# Side-chain swaps in a minibinder against a RidA family protein

The target is a RidA family protein.

Target sequence: MEMIAHNPANGIYAASPDYIHALEVRQSSRLLFVSGTMGLDQQGMAAADLEGQLELIWFNLRAILTSADMTVDNIVRLTSYLSDGVFMEANQNARVRALGGRAVPTTAIIVETLRDDWLVEIEIIAAG

Starting binder sequence: SKSLFAGFSPEERERERKKFPRRRERFQRRFRRLLERYREAVEDYREEGTEETRKQAERVFKMIKANLKYFRLALKEQAEIQ

All structures and outcomes here are computed predictions, and none has been confirmed by experiment.

## Met63Val

The first mutant changes Met63, in binder helix 2, which lies against the target's Ala46 and Ala48. Predicted affinity is lower with valine, so the starting design remains the parent.

Val63 reaches only Ala48, and a salt bridge between binder Arg59 and target Asp41 disappears. The short, branched side chain probably cannot follow this target loop as far as flexible methionine can.

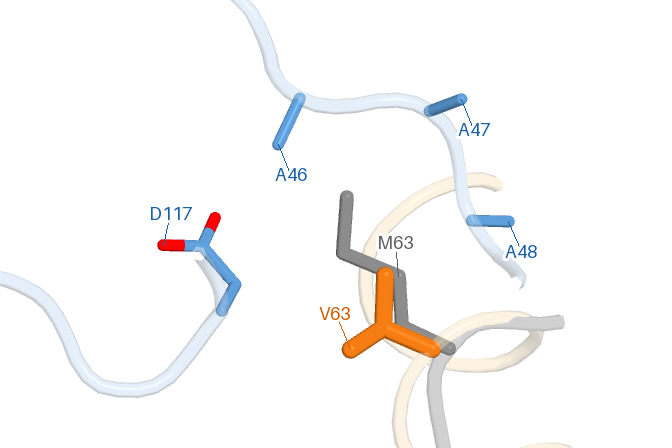
Met63Val beside target Ala46, Ala47, Ala48 and Asp117, with the old side chain in gray, the new one in orange and target residues in blue. Only one of the repeated predictions is pictured each time, with dashes for its possible hydrogen bonds; a bond that most other predictions lack is treated as absent in the text.

## Ala66Leu

Binder Ala66, a turn further along helix 2, rests against target Asp49. The calculation strongly disfavors leucine here, and the swap is dropped.

The model cannot place this mutant on the target with confidence, so there are no new contacts to read. A likely explanation is that the helix sits too close to the target to admit a bulky side chain.

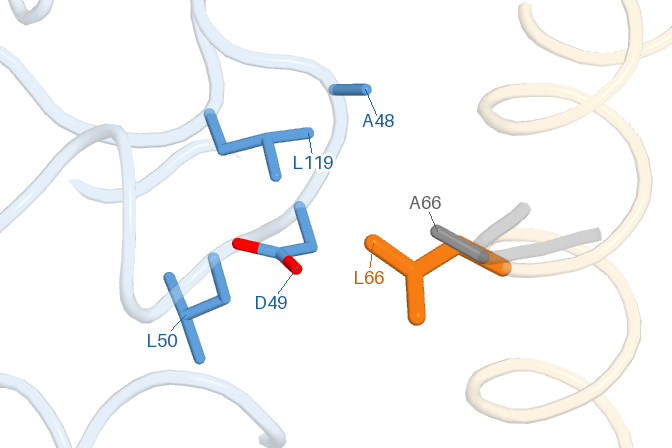
Ala66Leu with target Ala48, Asp49, Leu50 and Leu119.

## Arg23Ile and Ala74Ile

In binder helix 1, Arg23 forms a salt bridge with target Asp84, while Ala74 in helix 2 only grazes target Val86. With isoleucine at both positions, the design is far less likely to bind, by the model, and the parent stays.

Ile74 settles against Val86, but Ile23 hardly reaches Asp84, which pairs with binder Arg26 instead. Binder Tyr70 and Leu73 also lose their packing with target Leu50 and Val86, respectively. The missing charge could be responsible, as could crowding by Ile74, and this mutant cannot separate them.

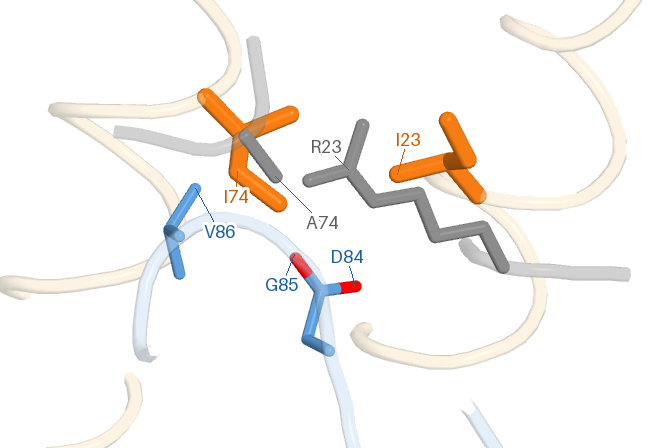
Arg23Ile and Ala74Ile with target Asp84, Gly85 and Val86.

## Leu4Phe

Leu4, in the binder's N-terminal loop, contacts target Met88. Phenylalanine leaves predicted affinity about where it was, so the parent keeps leucine.

Phe4 lies against the same methionine. The larger ring finds no additional partner, which suggests that extra hydrophobic bulk offers little here.

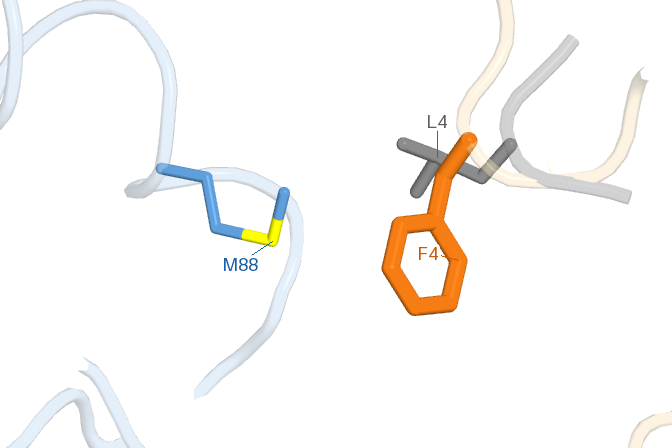
Leu4Phe with target Met88.

## Arg33Lys

Binder Arg33, in helix 1, lies along target Asp116 and forms a salt bridge with it. The calculation has no real preference between arginine and lysine, and the swap is not kept.

Lys33 preserves those interactions, and binder Arg29 gains a salt bridge to Asp116. A positive charge on a long side chain seems sufficient at this position.

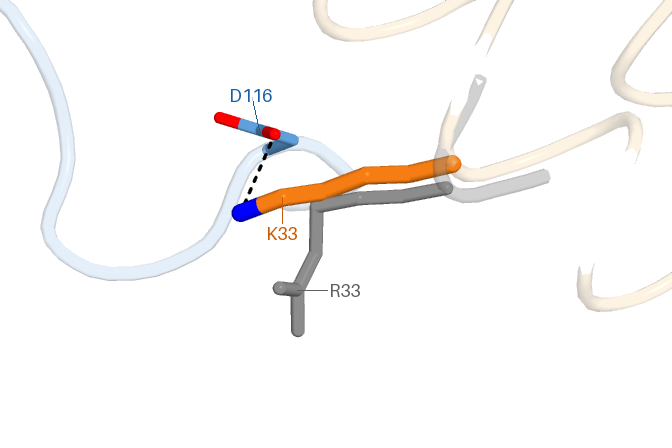
Arg33Lys with target Asp116.

## Arg30Phe

Arg30, also in binder helix 1, presses against target Asp116 and hydrogen-bonds to its backbone. Predicted affinity is much lower with phenylalanine, so Arg30 stays.

No reliable arrangement of the complex emerges. Phenylalanine has no side-chain hydrogen bond donor, and its rigid, nonpolar ring is plausibly a poor match for this acidic loop.

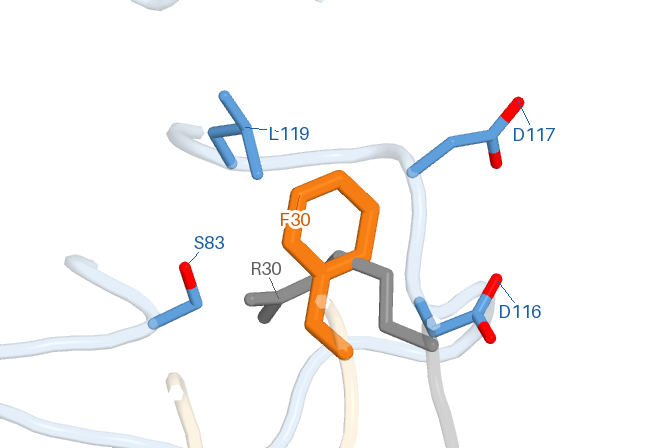
Arg30Phe with target Ser83, Asp116, Asp117 and Leu119.

## Phe27Leu and Gln28Glu

These swaps are neighbors in binder helix 1, where Phe27 leans on target Asp84 and Gln28 has no lasting contact with the target. The model rates the mutant less likely to bind, and neither swap is carried forward.

Leu27 only brushes Asp84, and Glu28 finds no partner. Elsewhere, binder Arg59 gains a hydrogen bond to the backbone of target Ala46, and binder Met63 reaches target Asp117. Losing the ring's broad surface may outweigh these gains, though adding negative charge near an acidic site could also hurt.

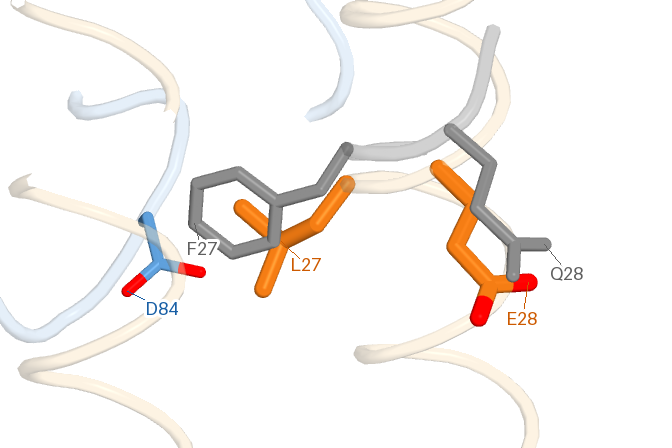
Phe27Leu and Gln28Glu with target Asp84.

## Phe31Gly

Phe31 sits in binder helix 1 and makes no consistent contact with the target. Glycine is favored by the calculation, and this mutant becomes the parent.

Gly31 does not engage the target either, although binder Arg59 gains a hydrogen bond to the backbone of target Ala46. That bond also appears in the disfavored previous mutant, so the contacts do not explain the result. Removing the ring might let the helices settle differently, but glycine usually destabilizes a helix, so this is no general recipe.

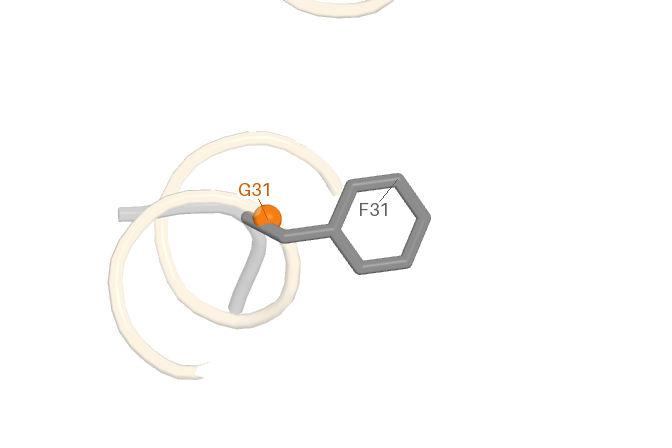
Phe31Gly, with no target residue near enough to draw.

## Arg59Lys and Ile81Leu

Both positions belong to binder helix 2. Arg59 touches target Met45 and hydrogen-bonds to the backbone of target Ala46, whereas Ile81 has no steady partner on the target. Predicted affinity is higher for the pair, and both swaps join Phe31Gly in the parent.

Lys59 keeps the backbone bond and gives up Met45, while Leu81 remains out of contact. Lysine may fit this loop more comfortably, but the contacts show no clear cause, and neither swap can take the credit alone.

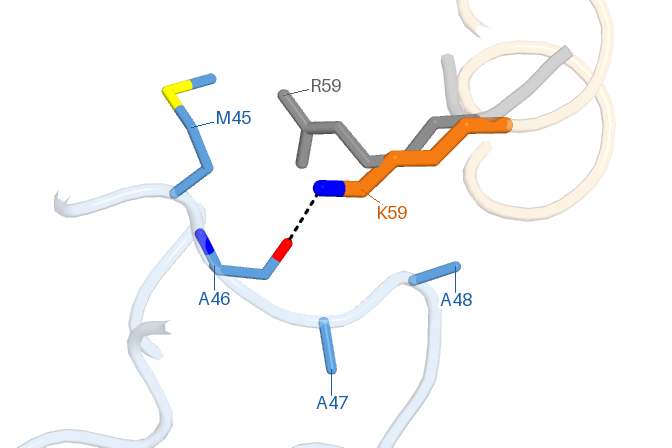
Arg59Lys with target Met45, Ala46, Ala47 and Ala48.

## Leu4Arg

In the current parent, the binder's loop residue Leu4 rests on target Gly85 and Met88. By the model, arginine makes the design more likely to bind, and the swap is carried forward.

Arg4 covers the same residues, and binder Glu77 regains a contact with target Val86 that the starting design had. Arginine's hydrocarbon stem can stand in for leucine, while its charge may suit the nearby target Asp84 and Glu89, although it forms no salt bridge. That reading also fits the lack of benefit from uncharged phenylalanine.

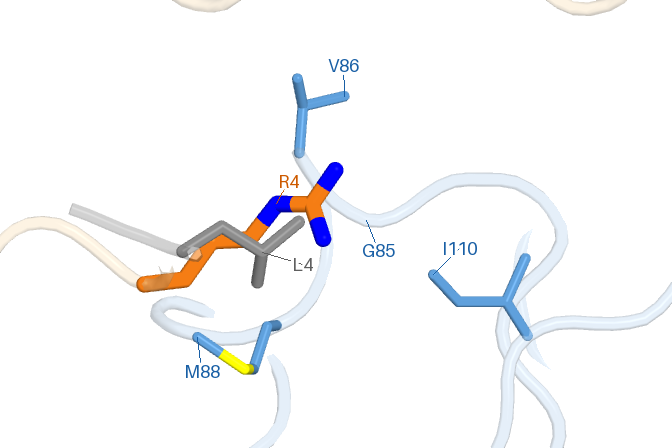
Leu4Arg with target Gly85, Val86, Met88 and Ile110.

## Phe27Asn and Lys62Met

Binder Phe27 lies against target Asp84, and Lys62, in binder helix 2, skims target Ala48. The calculation disfavors this combination, leaving the parent unchanged.

Asn27 loses steady contact with the target, and Met62 touches Ala48 as lightly as lysine did. As with leucine, a smaller residue at position 27 withdraws from Asp84. This points toward the ring being useful, although neither mutant changes it alone.

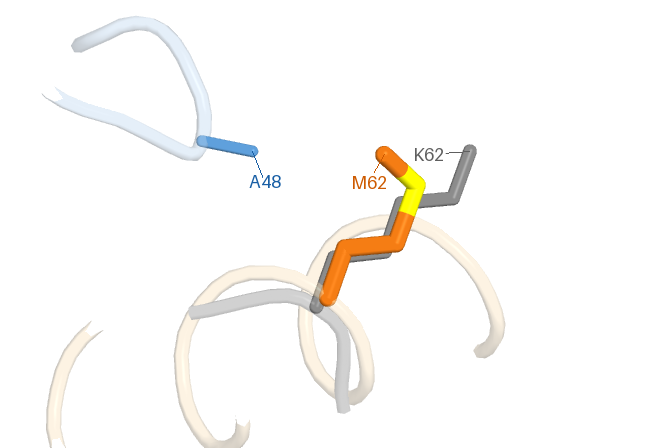
Lys62Met with target Ala48.

## Glu11Ala and Glu16Gly

Glu11 and Glu16 lie early in binder helix 1, and neither holds a contact with the target. Replacing them gives lower predicted affinity, so both glutamates stay.

Ala11 and Gly16 are likewise out of contact, but binder Glu77 loses its packing with target Val86. The effect is presumably indirect: glycine may loosen the helix, or the glutamates may help balance its many positive charges.

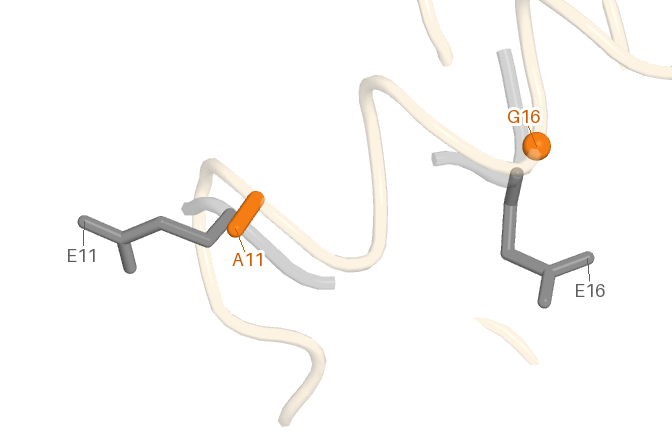
Glu11Ala and Glu16Gly, with no target residue close enough to show.

## Tyr70Leu

Tyr70, in binder helix 2, nestles among target Leu50, Phe87 and Leu119 and hydrogen-bonds to the Leu50 backbone. The leucine mutant is much less likely to bind, according to the model, and is set aside.

Leu70 still touches Leu50 and Phe87 but loses Leu119 and the hydrogen bond. Binder Phe27 now meets target Phe87, while binder Lys59 loses contact with target Ala47. Tyrosine probably suits this patch because it combines a long hydrophobic surface with a hydroxyl that can bond to the backbone.

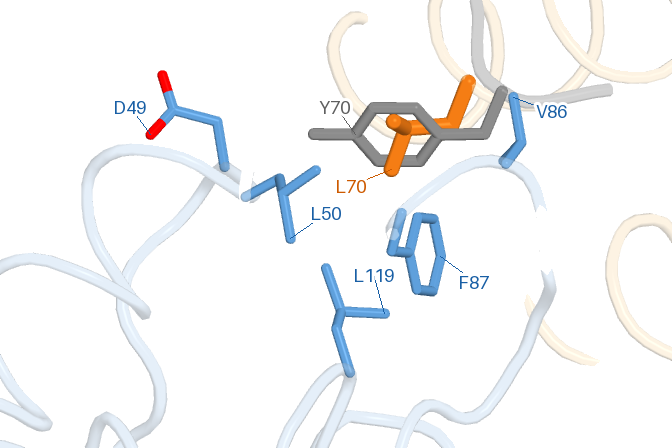
Tyr70Leu with target Asp49, Leu50, Val86, Phe87 and Leu119.

## Arg30His

In this parent, binder Arg30 lies against target Asp116, bonds to its backbone and forms a salt bridge with target Asp117. Predicted affinity is essentially unchanged with histidine, and the parent retains arginine.

His30 stays against Asp116 and hydrogen-bonds to Asp117. Binder Arg29 adds a salt bridge to Asp116, and binder Met63 reaches Asp117. Compared with phenylalanine, histidine suggests that a ring is acceptable here if it is compact and can form hydrogen bonds.

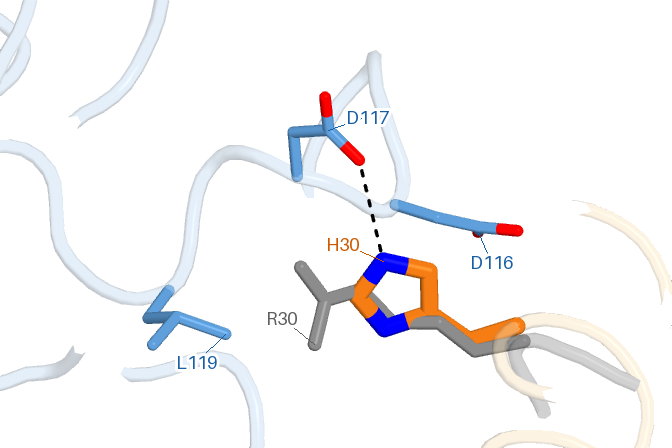
Arg30His with target Asp116, Asp117 and Leu119.

## Lys59Tyr

Binder Lys59 hydrogen-bonds to the backbone of target Ala46 and touches target Ala47. Tyrosine is neither favored nor disfavored by the calculation, so lysine remains.

Tyr59 keeps the bond to Ala46 and trades Ala47 for target Met45 and Ala48. Arginine, lysine and tyrosine can all make this bond, so the position appears to accept varied long donors without requiring a charge.

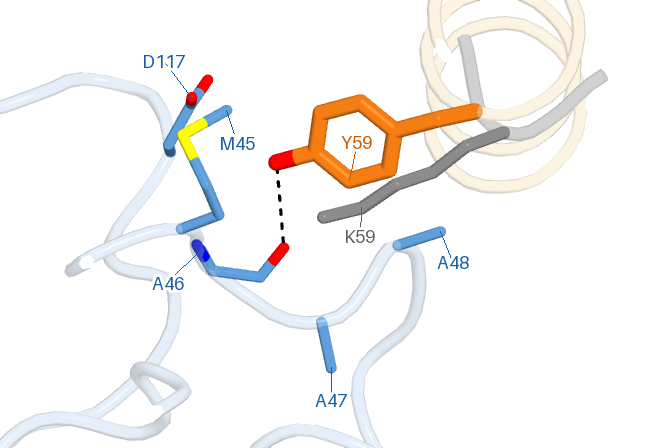
Lys59Tyr with target Met45, Ala46, Ala47, Ala48 and Asp117.

## Arg23His and Arg30His

In binder helix 1, Arg23 pairs with target Asp84, and Arg30 engages target Asp116 and Asp117. With histidine at both positions, predicted affinity is far lower, and the parent stands.

His30 behaves as it did alone, again with binder Arg29 bridging to Asp116. His23 loses the salt bridge and only grazes target Asp84 and Ile110. Binder Lys59 slips off target Ala47, and binder Glu77 no longer sits near the like charge of Asp84. Because Arg30His alone is neutral in the same parent, the loss most likely comes from Arg23His. Histidine is shorter than arginine and mostly uncharged, so, like isoleucine, it is probably a poor partner for Asp84.

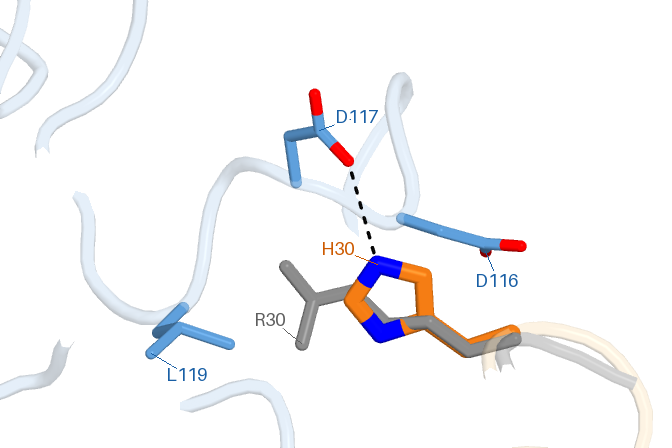
Arg30His in the double mutant, with target Asp116, Asp117 and Leu119.

## The resulting design

The best design of the series carries Leu4Arg, Phe31Gly, Arg59Lys and Ile81Leu. Its predicted affinity is far higher than that of the starting design, and its interface is modelled with confidence.

Final binder sequence: SKSRFAGFSPEERERERKKFPRRRERFQRRGRRLLERYREAVEDYREEGTEETRKQAEKVFKMIKANLKYFRLALKEQAELQ

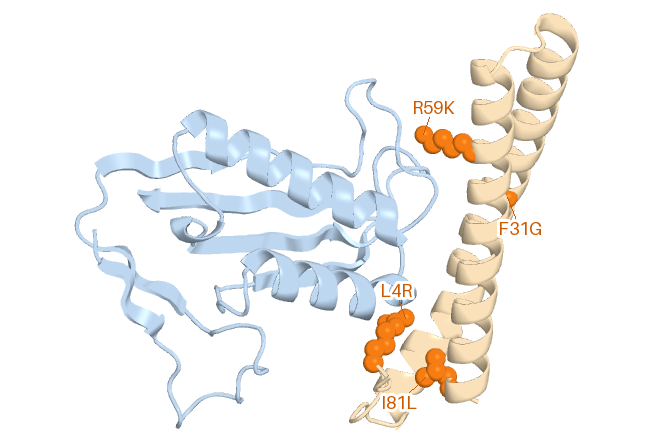
The whole final complex, with the target in pale blue, the binder in pale orange and side chains that differ from the start as orange spheres.

## What this target wants from a binder

The predictions favor a positively charged helix 1 facing the target's acidic loops. Binder Arg23 pairs with target Asp84, Arg29 with Glu112, Arg33 with Asp116, and Arg30 and Arg37 with Asp117. Arginine looks most important at binder position 23, whereas position 33 accepts lysine and position 30 accepts histidine. Phenylalanine appears preferable to smaller residues at position 27.

On helix 2, the predictions favor close fit: tyrosine at position 70 for the target's Leu50, Phe87 and Leu119, a small residue at 66, methionine over valine at 63, and a long hydrogen bond donor at 59 for the backbone of target Ala46. In the binder's loop, arginine is preferred at position 4. Glycine is favored over phenylalanine at 31, for reasons the contacts leave open.

The changes to avoid, by these calculations, are a bulky residue at binder position 66, a nonpolar ring at 30, loss of the charge at 23 and loss of the tyrosine at 70. Residues outside the interface also deserve care, since replacing binder Glu11 and Glu16 together lowers predicted affinity even though neither holds a contact with the target.